On the ribosome maturation factor RimM from Marinilabiliaceae, the surface this minibinder covers is a largely hydrophobic patch of strands, loops and short helices near the C-terminus, edged by acidic residues. Every structure here is computed, and each outcome reflects how a predicted interface scores, with nothing measured.

Target sequence: MLDKSEFTYIGKLAKPHGVSGETAIRLIPEVAESEFDPTFIFLYIDNGLVPFRVSEFRYKGEDVLLVKLPLLKTEKEIRKLMNTDIYISPQEVSVPSASTNNINAFNGFKAIDINEGELGIIDSIQDISGNPLFIINGKKGELLIPVAEEFIVNIDEEKKTIELDIPEGLLDLNEE

Starting binder, 63 residues: MSEEELERMLNKYKKMLKKEGFSDEAIEYGVRLYRKFYKYGKYRPDFKLLKFIAEKREKRKQQ

In silico complex, binder last:
């Protein structure tokens, strides 16, 4: 039995809104901000994940993924499964970190590493396909640092400082 | 994802960047830095991200 804790929740089955033969998935906000190329989706049916192969897909609007599922073709079949929770392999989807939303206002903050000291000023946070990066103006040029909860030690909004614990290997290569 | 799958995808992306005209130095730097992103930041292989890193490296060399 596939364990849903090892899969990524992406949303719920919705009624069709596309051309004939398409099944609609209403995506959760965390997933809707990214594009991914699904090969299988997993419907949570009767306390188990049931795999359905995706033969074709397209995005519609901000939060709907339209898929063709060879084993789920009729409107009657789709209607029986409406509101079913849908999962996907974590290898097929990038989900923006919730910490990205918490630090979007850090432009201009001083970045300080607990081991290396002052790194520079955060110029921006750039989200590349759901992979958010601090862009830091440092002494030797721009530093590209992943926005990861594990790296964030402290945020002082009053002093406009952010204290980071960046792995040495990542920081050293960045400074080359 | 296994490290073997990561390396396969990165090799594909390196070939794509070569076709787009990126220098070998920028591509190899981008790949090395991206591996650190994967190891420490849990980022997944993504061509747009690797391309972004390589672009930043090319611009740095022009300065």
């Amino acid at each position: 039995m596939l364990d849903k804790s090892e899969f990524t929740y992406i949303g719920k089955l919705a009624k069709p809104h596309g051309v004939s033969g398409e099944t609609a998935i209403r995506l959760i906000p965390e997933v809707a901000e990214s594009e991914f190329d699904p090969t299988f989706i997993f419907l949570y049916i009767d306390n188990g994940l049931v795999p359905f192969r995706v033969s074709e897909f397209r995005y519609k609007g901000e939060d709907v993924l339209l898929v063709k599922l060879p084993l789920l073709k009729t409107e009657k079949e789709i209607r029986k499964l409406m509101n079913t929770d849908i999962y996907i392999s974590p290898q097929e989807v990038s989900v923006p970190s919730a910490s990205t939303n918490n630090i979007n206002a850090f432009n201009g903050f001083k970045a300080i590493d607990i081991n290396e000291g002052e790194l520079g000023i955060i110029d921006s946070i750039q989200d590349i396909s759901g992979n958010p990066l601090f862009i830091i103006n440092g002494k030797k040029g721009e530093l590209l640092i992943p926005v990861a909860e594990e790296f964030i030690v402290n945020i002082d909004e009053e002093k406009k400082t952010i204290e980071l614990d960046i792995p040495e290997g990542l920081l050293d290569l960045n400074e080359e | 994802m296994s490290e073997e799958e990561l390396e396969r995808m990165l090799n594909k992306y390196k070939k794509m960047l070569k076709k787009e005209g990126f220098s070998d130095e920028a591509i190899e730097y981008g790949v090395r830095l991206y591996r650190k992103f994967y190891k420490y930041g849990k980022y997944r292989p993504d061509f747009k991200l690797l391309k972004f890193i390589a672009e930043k490296r090319e611009k740095r060399k022009q300065q």

The binder's second helix lies against target Leu170 and Leu173, its third helix covers target Ile128, Leu133 and Leu144, and the loop between them meets target Asn131 and Pro132. Each candidate is made from and compared with the baseline, meaning the best design so far.

What happens when M1R, L33S and R57Y are made together?

Prediction: The candidate ranks worse, and the start remains the baseline. There, binder Leu33 rests against target Leu173 and Asn174, binder Arg57 hydrogen-bonds to the backbone of target Glu176, and binder Met1 has no lasting contact. The candidate cannot be placed reliably on the target, and no single swap can be blamed.

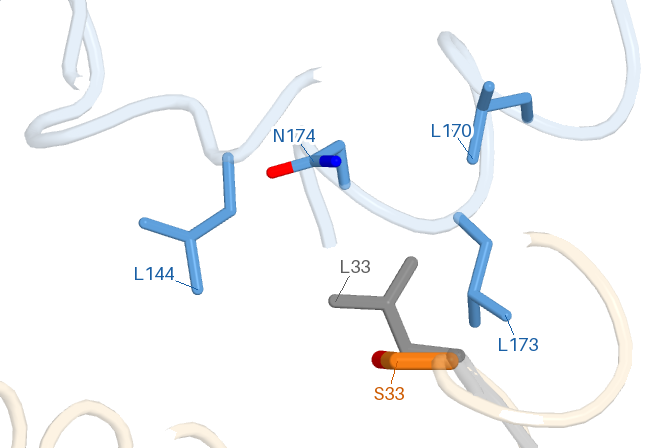
L33S near target Leu173 and Asn174, with the old side chain gray, the new one orange and target residues blue. Here and below, any dashes link polar atoms that lie close in one sampled model; a bond that most other predictions lack is treated as absent in the text.

How does D46L, in the binder's connecting loop, fare?

Prediction: A large predicted loss. Binder Asp46 hydrogen-bonds to target Ser129, which a leucine side chain cannot do. No dependable bound arrangement emerges, suggesting that this polar link helps position the loop.

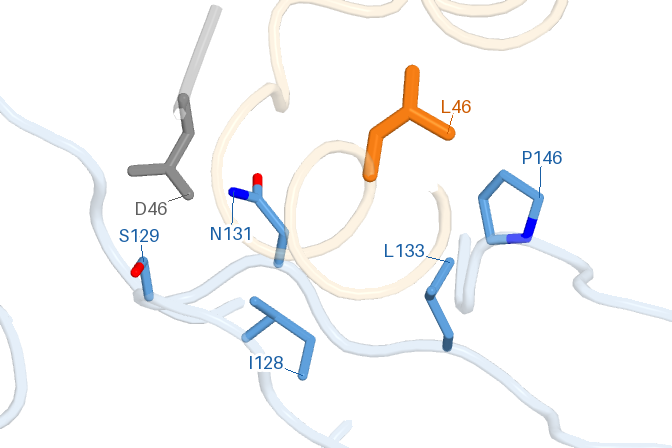
D46L beside target Ile128, Ser129 and Asn131.

What does F47Y do in the binder's third helix?

Prediction: The modelled interaction gets stronger, and F47Y joins the baseline. The swap adds a hydroxyl to the ring, but neither residue keeps a consistent contact with the target, so the contacts do not explain the gain.

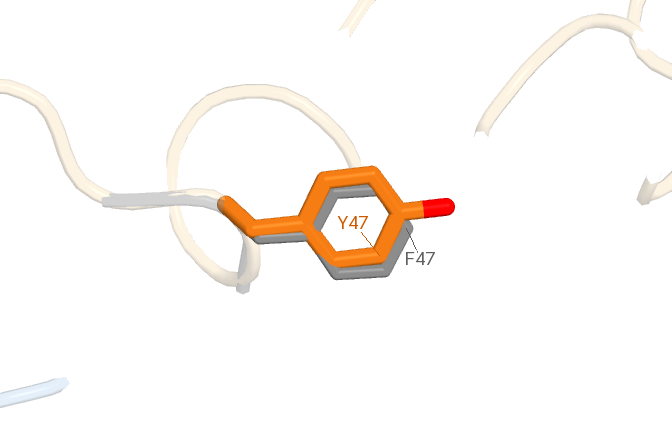
F47Y, with no target residue near enough to draw.

What follows from K48G, one position along?

Prediction: The candidate scores about level with the baseline and is not adopted. Binder Lys48 only grazes target Ile128 and Ser129, and glycine still brushes the former. The lysine side chain seems to contribute little.

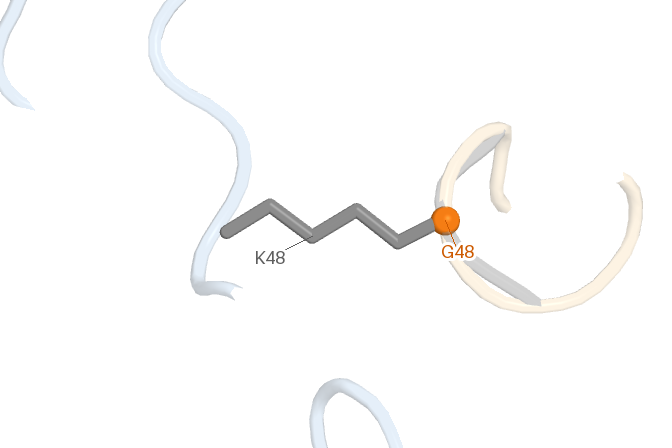
K48G, with no target residue within drawing range.

How do L33D, L49E and R57E perform as a set?

Prediction: They score far below the baseline. Acidic groups replace binder Leu33, which meets target Leu173; binder Leu49, which meets target Ile128, Asn131 and Leu133; and binder Arg57, which bonds to the backbone of target Glu176. The binder's placement becomes uncertain. Negative charge plausibly suits neither the hydrophobic patch nor its acidic rim, though the three effects cannot be separated here.

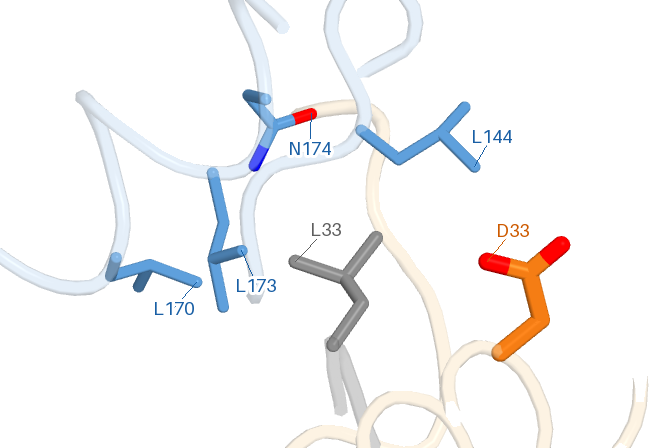
L33D among target Leu144, Leu170 and Leu173.

What comes of G41I, at the end of the binder's second helix?

Prediction: The modelled interaction gets weaker. Glycine hardly reaches target Pro146, while isoleucine presses against both it and target Phe151. Elsewhere, binder Tyr40 loses target Phe151, binder Lys36 loses target Leu170, and binder Tyr29 loses its hydrogen bond to the backbone of target Leu173. Isoleucine may make room for itself at its neighbours' expense.

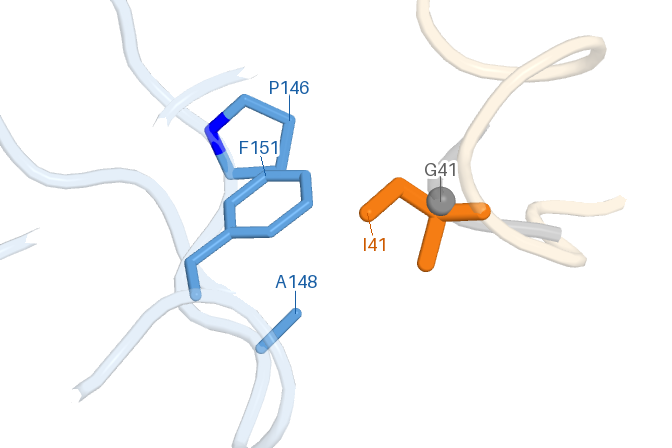
G41I facing target Pro146, Ala148 and Phe151.

Where does Y40S, in the same helix, rank?

Prediction: It ranks worse than the baseline. The ring of binder Tyr40 lies against target Phe151, Pro167 and Leu170, whereas serine only skims the first two. A small polar side chain probably leaves this hydrophobic spot poorly covered.

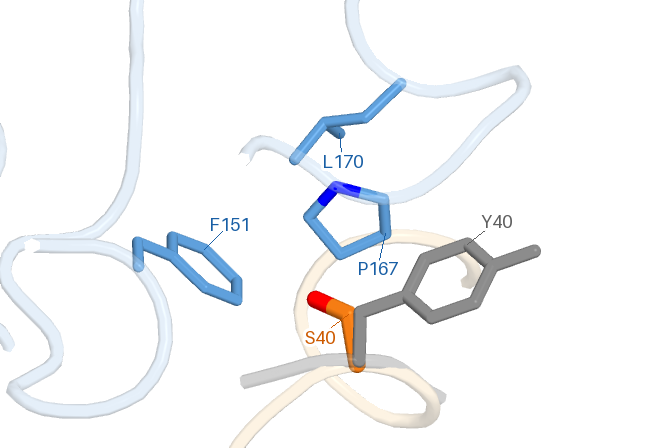
Y40S with target Phe151, Pro167 and Leu170.

What is the effect of R60K, late in the binder's third helix?

Prediction: The candidate ranks far worse. Binder Arg60 hydrogen-bonds to the backbone of target Glu142 and Glu176, and with lysine the complex is no longer modelled with confidence. Both residues are positive, so the likely difference is arginine's branched guanidinium group, which can bridge separate carbonyls.

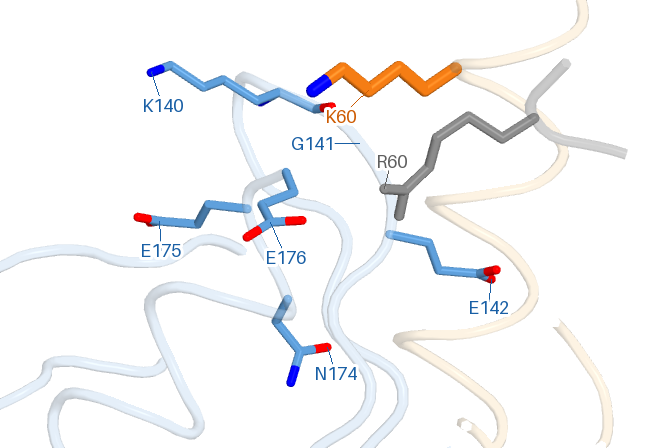
R60K near target Lys140, Glu142 and Glu176.

How does M9L, in the binder's first helix, compare?

Prediction: A predicted gain, so M9L is carried forward with F47Y. Neither side chain holds a contact with the target, and binder Leu49 even loses its packing against target Leu133. An effect on the binder's own fold is possible, but the contacts offer no explanation.

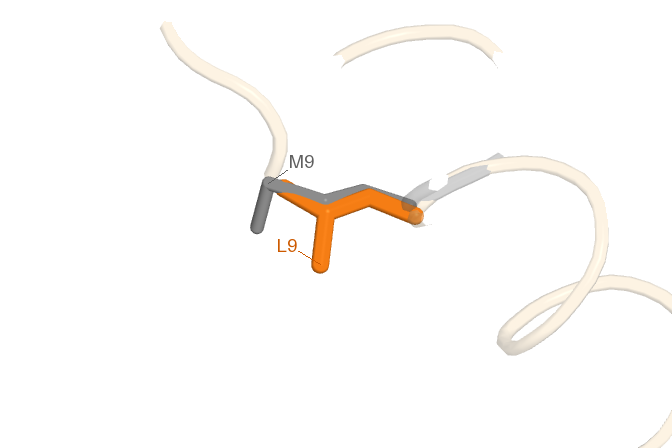
M9L, with no target residue close enough to show.

What does E5K change, in that same helix?

Prediction: The modelled interaction gets much weaker. Binder Glu5 has no regular partner, whereas lysine packs against target Glu35, bonds to its backbone and forms a salt bridge with target Asp37. Binder Arg8, Leu9 and Tyr13 also engage this region. Meanwhile, binder Tyr40 loses its packing against target Phe151, as does binder Tyr43 against target Pro132. Reaching a second patch may disturb the fit at the main one.

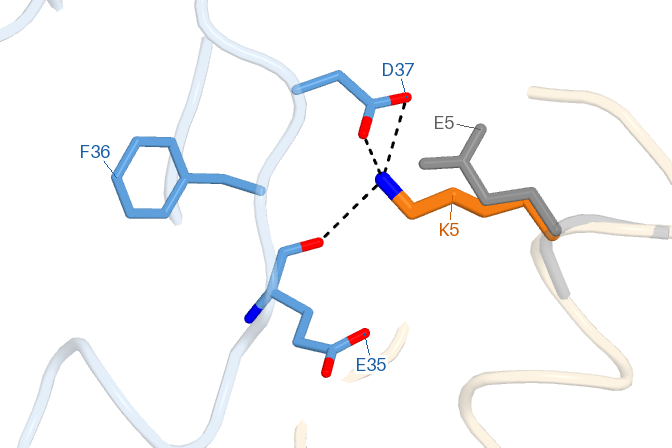
E5K alongside target Glu35, Phe36 and Asp37.

How does the binder's third helix respond to F52W?

Prediction: The swap brings a large predicted loss. Binder Phe52 sits among target Gln126, Ile128, Leu133, Ile135 and Leu144, and the tryptophan version finds no convincing placement. The larger double ring is probably too bulky for this site on the strands.

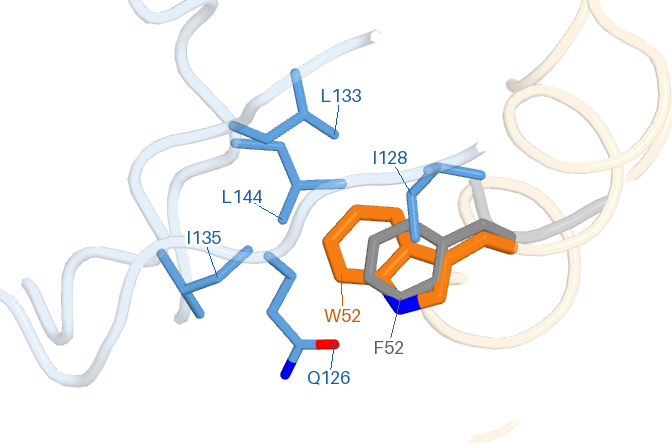
F52W amid target Ile128, Leu133, Ile135 and Leu144.

What does R57E do on its own?

Prediction: It scores far below the baseline. Binder Arg57 donates a hydrogen bond to the backbone of target Glu176, while glutamate makes no stable contact and may be repelled by this acidic chain end. Binder Tyr29 also loses its bond to target Leu173, and packing rearranges around binder Tyr40, Tyr43 and Leu49.

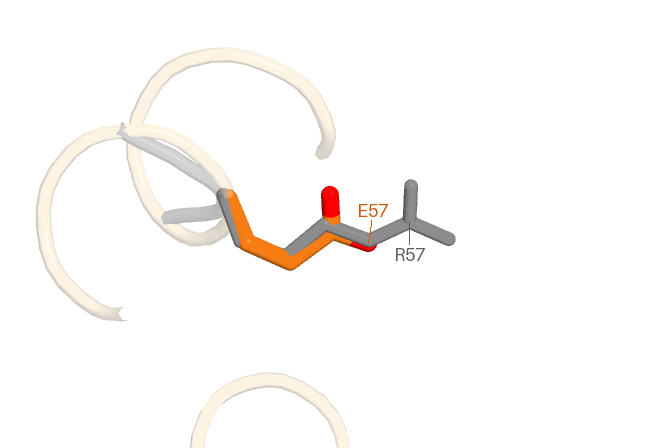
R57E, with no target residue near enough to appear.

What results from combining K36Q, Y43L and K48E?

Prediction: This candidate ranks far worse. In the baseline, binder Lys36 lies on target Gly169 and Leu170, and binder Lys48 makes only glancing contact. Binder Tyr43 nestles against target Asn131, Pro132, Leu133 and Pro146 and bonds to the backbone of target Pro132 and Val147. The candidate has no trustworthy bound model. Losing the tyrosine is a plausible cause, but that swap is not isolated.

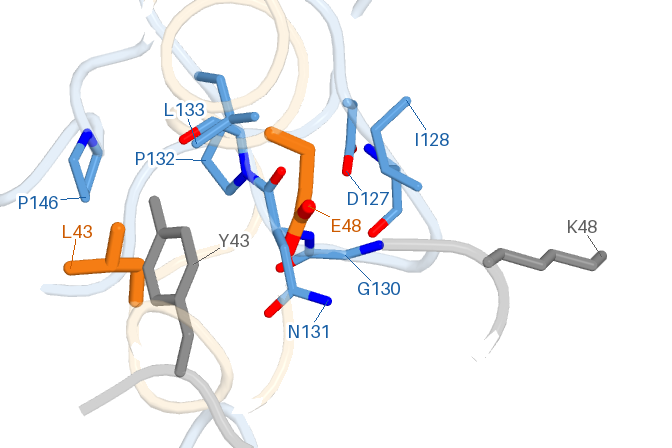
Y43L and K48E near target Ile128, Asn131, Pro132 and Pro146.

How does L49P fare in the binder's third helix?

Prediction: The predicted loss is large. Binder Leu49 rests on target Ile128 and Asn131, and with proline the binder's position is left unresolved. Proline has less reach and lacks the backbone NH used in helical hydrogen bonds, so both packing and helix shape may suffer.

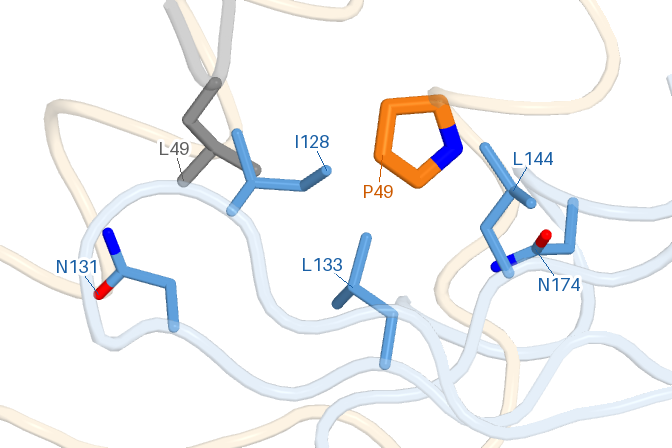
L49P beside target Ile128, Asn131 and Leu133.

What happens with G41V, R44K and K48R together?

Prediction: The candidate scores above the baseline, and all three swaps are kept. Binder Val41 packs against target Pro146 and Phe151, where glycine has no steady hold. Binder Arg48 turns a light touch into a hydrogen bond with target Ser129, while binder position 44 just brushes target Asn131 either way. Binder Ile53 gains target Leu144, and binder Tyr43 loses target Leu133. The new packing and bond may both help, but the credit belongs to the set.

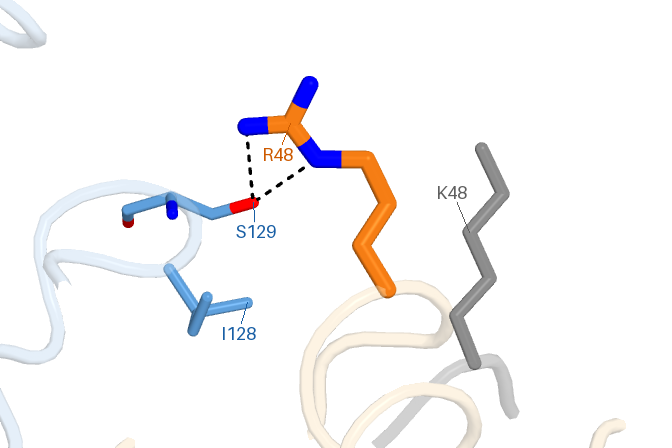
K48R with target Ile128 and Ser129.

What difference does V41I make?

Prediction: The modelled interaction becomes far weaker. Isoleucine meets target Pro146 and Phe151 just as valine does. Although binder Lys36 gains target Leu173, binder Tyr29 loses both its packing and its hydrogen bond there, and binder Phe52 loses target Leu144. As with G41I, isoleucine appears to be big enough to unsettle distant contacts.

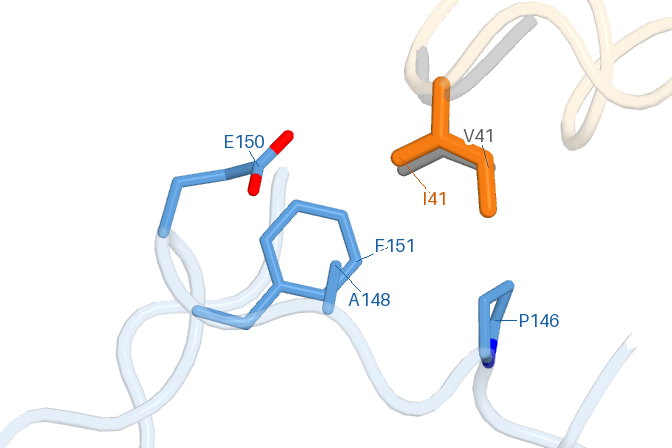
V41I facing target Pro146, Ala148 and Phe151.

Where does the combination of V41G, Y43T and D46A rank?

Prediction: It ranks worse, and the baseline stands. Binder Gly41 only skims the surface that valine covers. Binder Thr43 keeps target Asn131 and Pro146 but loses target Pro132, and binder positions 46 and 48 both give up target Ser129. The binder shifts, with the backbone of its Ala46 bonding to target Asp37 and its Met16 and Lys19 reaching target Phe57 and Glu56, respectively. These new contacts apparently do not compensate, and each swap's share is unknown.

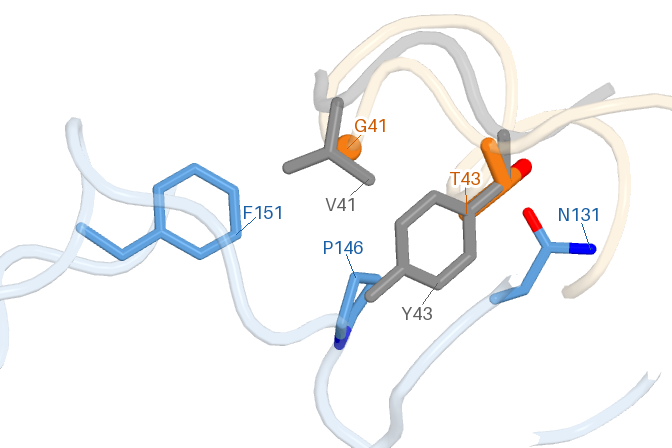
Y43T and V41G near target Asn131, Pro146 and Phe151.

The best design overall carries M9L, G41V, R44K, F47Y and K48R. It ranks far better than the start, and its interface is predicted with confidence.

Final sequence: MSEEELERLLNKYKKMLKKEGFSDEAIEYGVRLYRKFYKYVKYKPDYRLLKFIAEKREKRKQQ

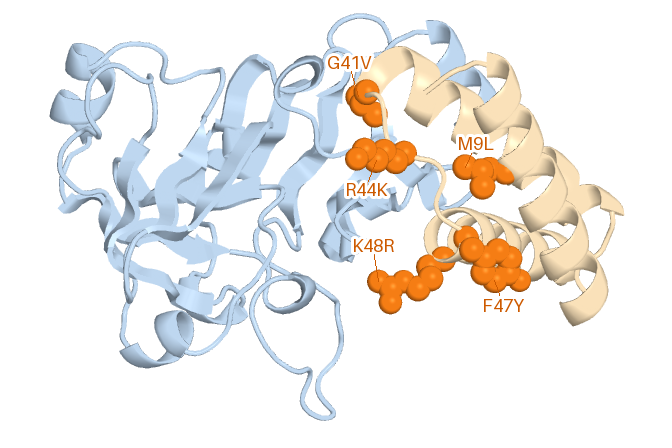
The final complex, with the target pale blue, the binder pale orange and side chains that differ from the start as orange spheres.

Against this target, the predictions favor a closely fitted hydrophobic centre. Binder Phe37, Leu49, Phe52 and Ile53 cover the target's strands, while binder Tyr29, Leu33 and Tyr40 cover its helical side. Size matters: phenylalanine is preferred to tryptophan at binder position 52, tyrosine to serine at 40, and valine to isoleucine at 41.

Around that centre, the favored binder has Tyr43 bonding to the backbone of target Pro132, its Asp46 and Arg48 bonding to target Ser129, and arginines at 57 and 60 reaching the backbone of the target's acidic rim. Binder Leu9 and Tyr47 are also favored, for reasons the contacts do not reveal. The predictions argue against glutamate at binder position 57, lysine at 60, leucine at 46 and proline at 49, and against new contacts, such as those of lysine at 5, that come with losses on the main patch.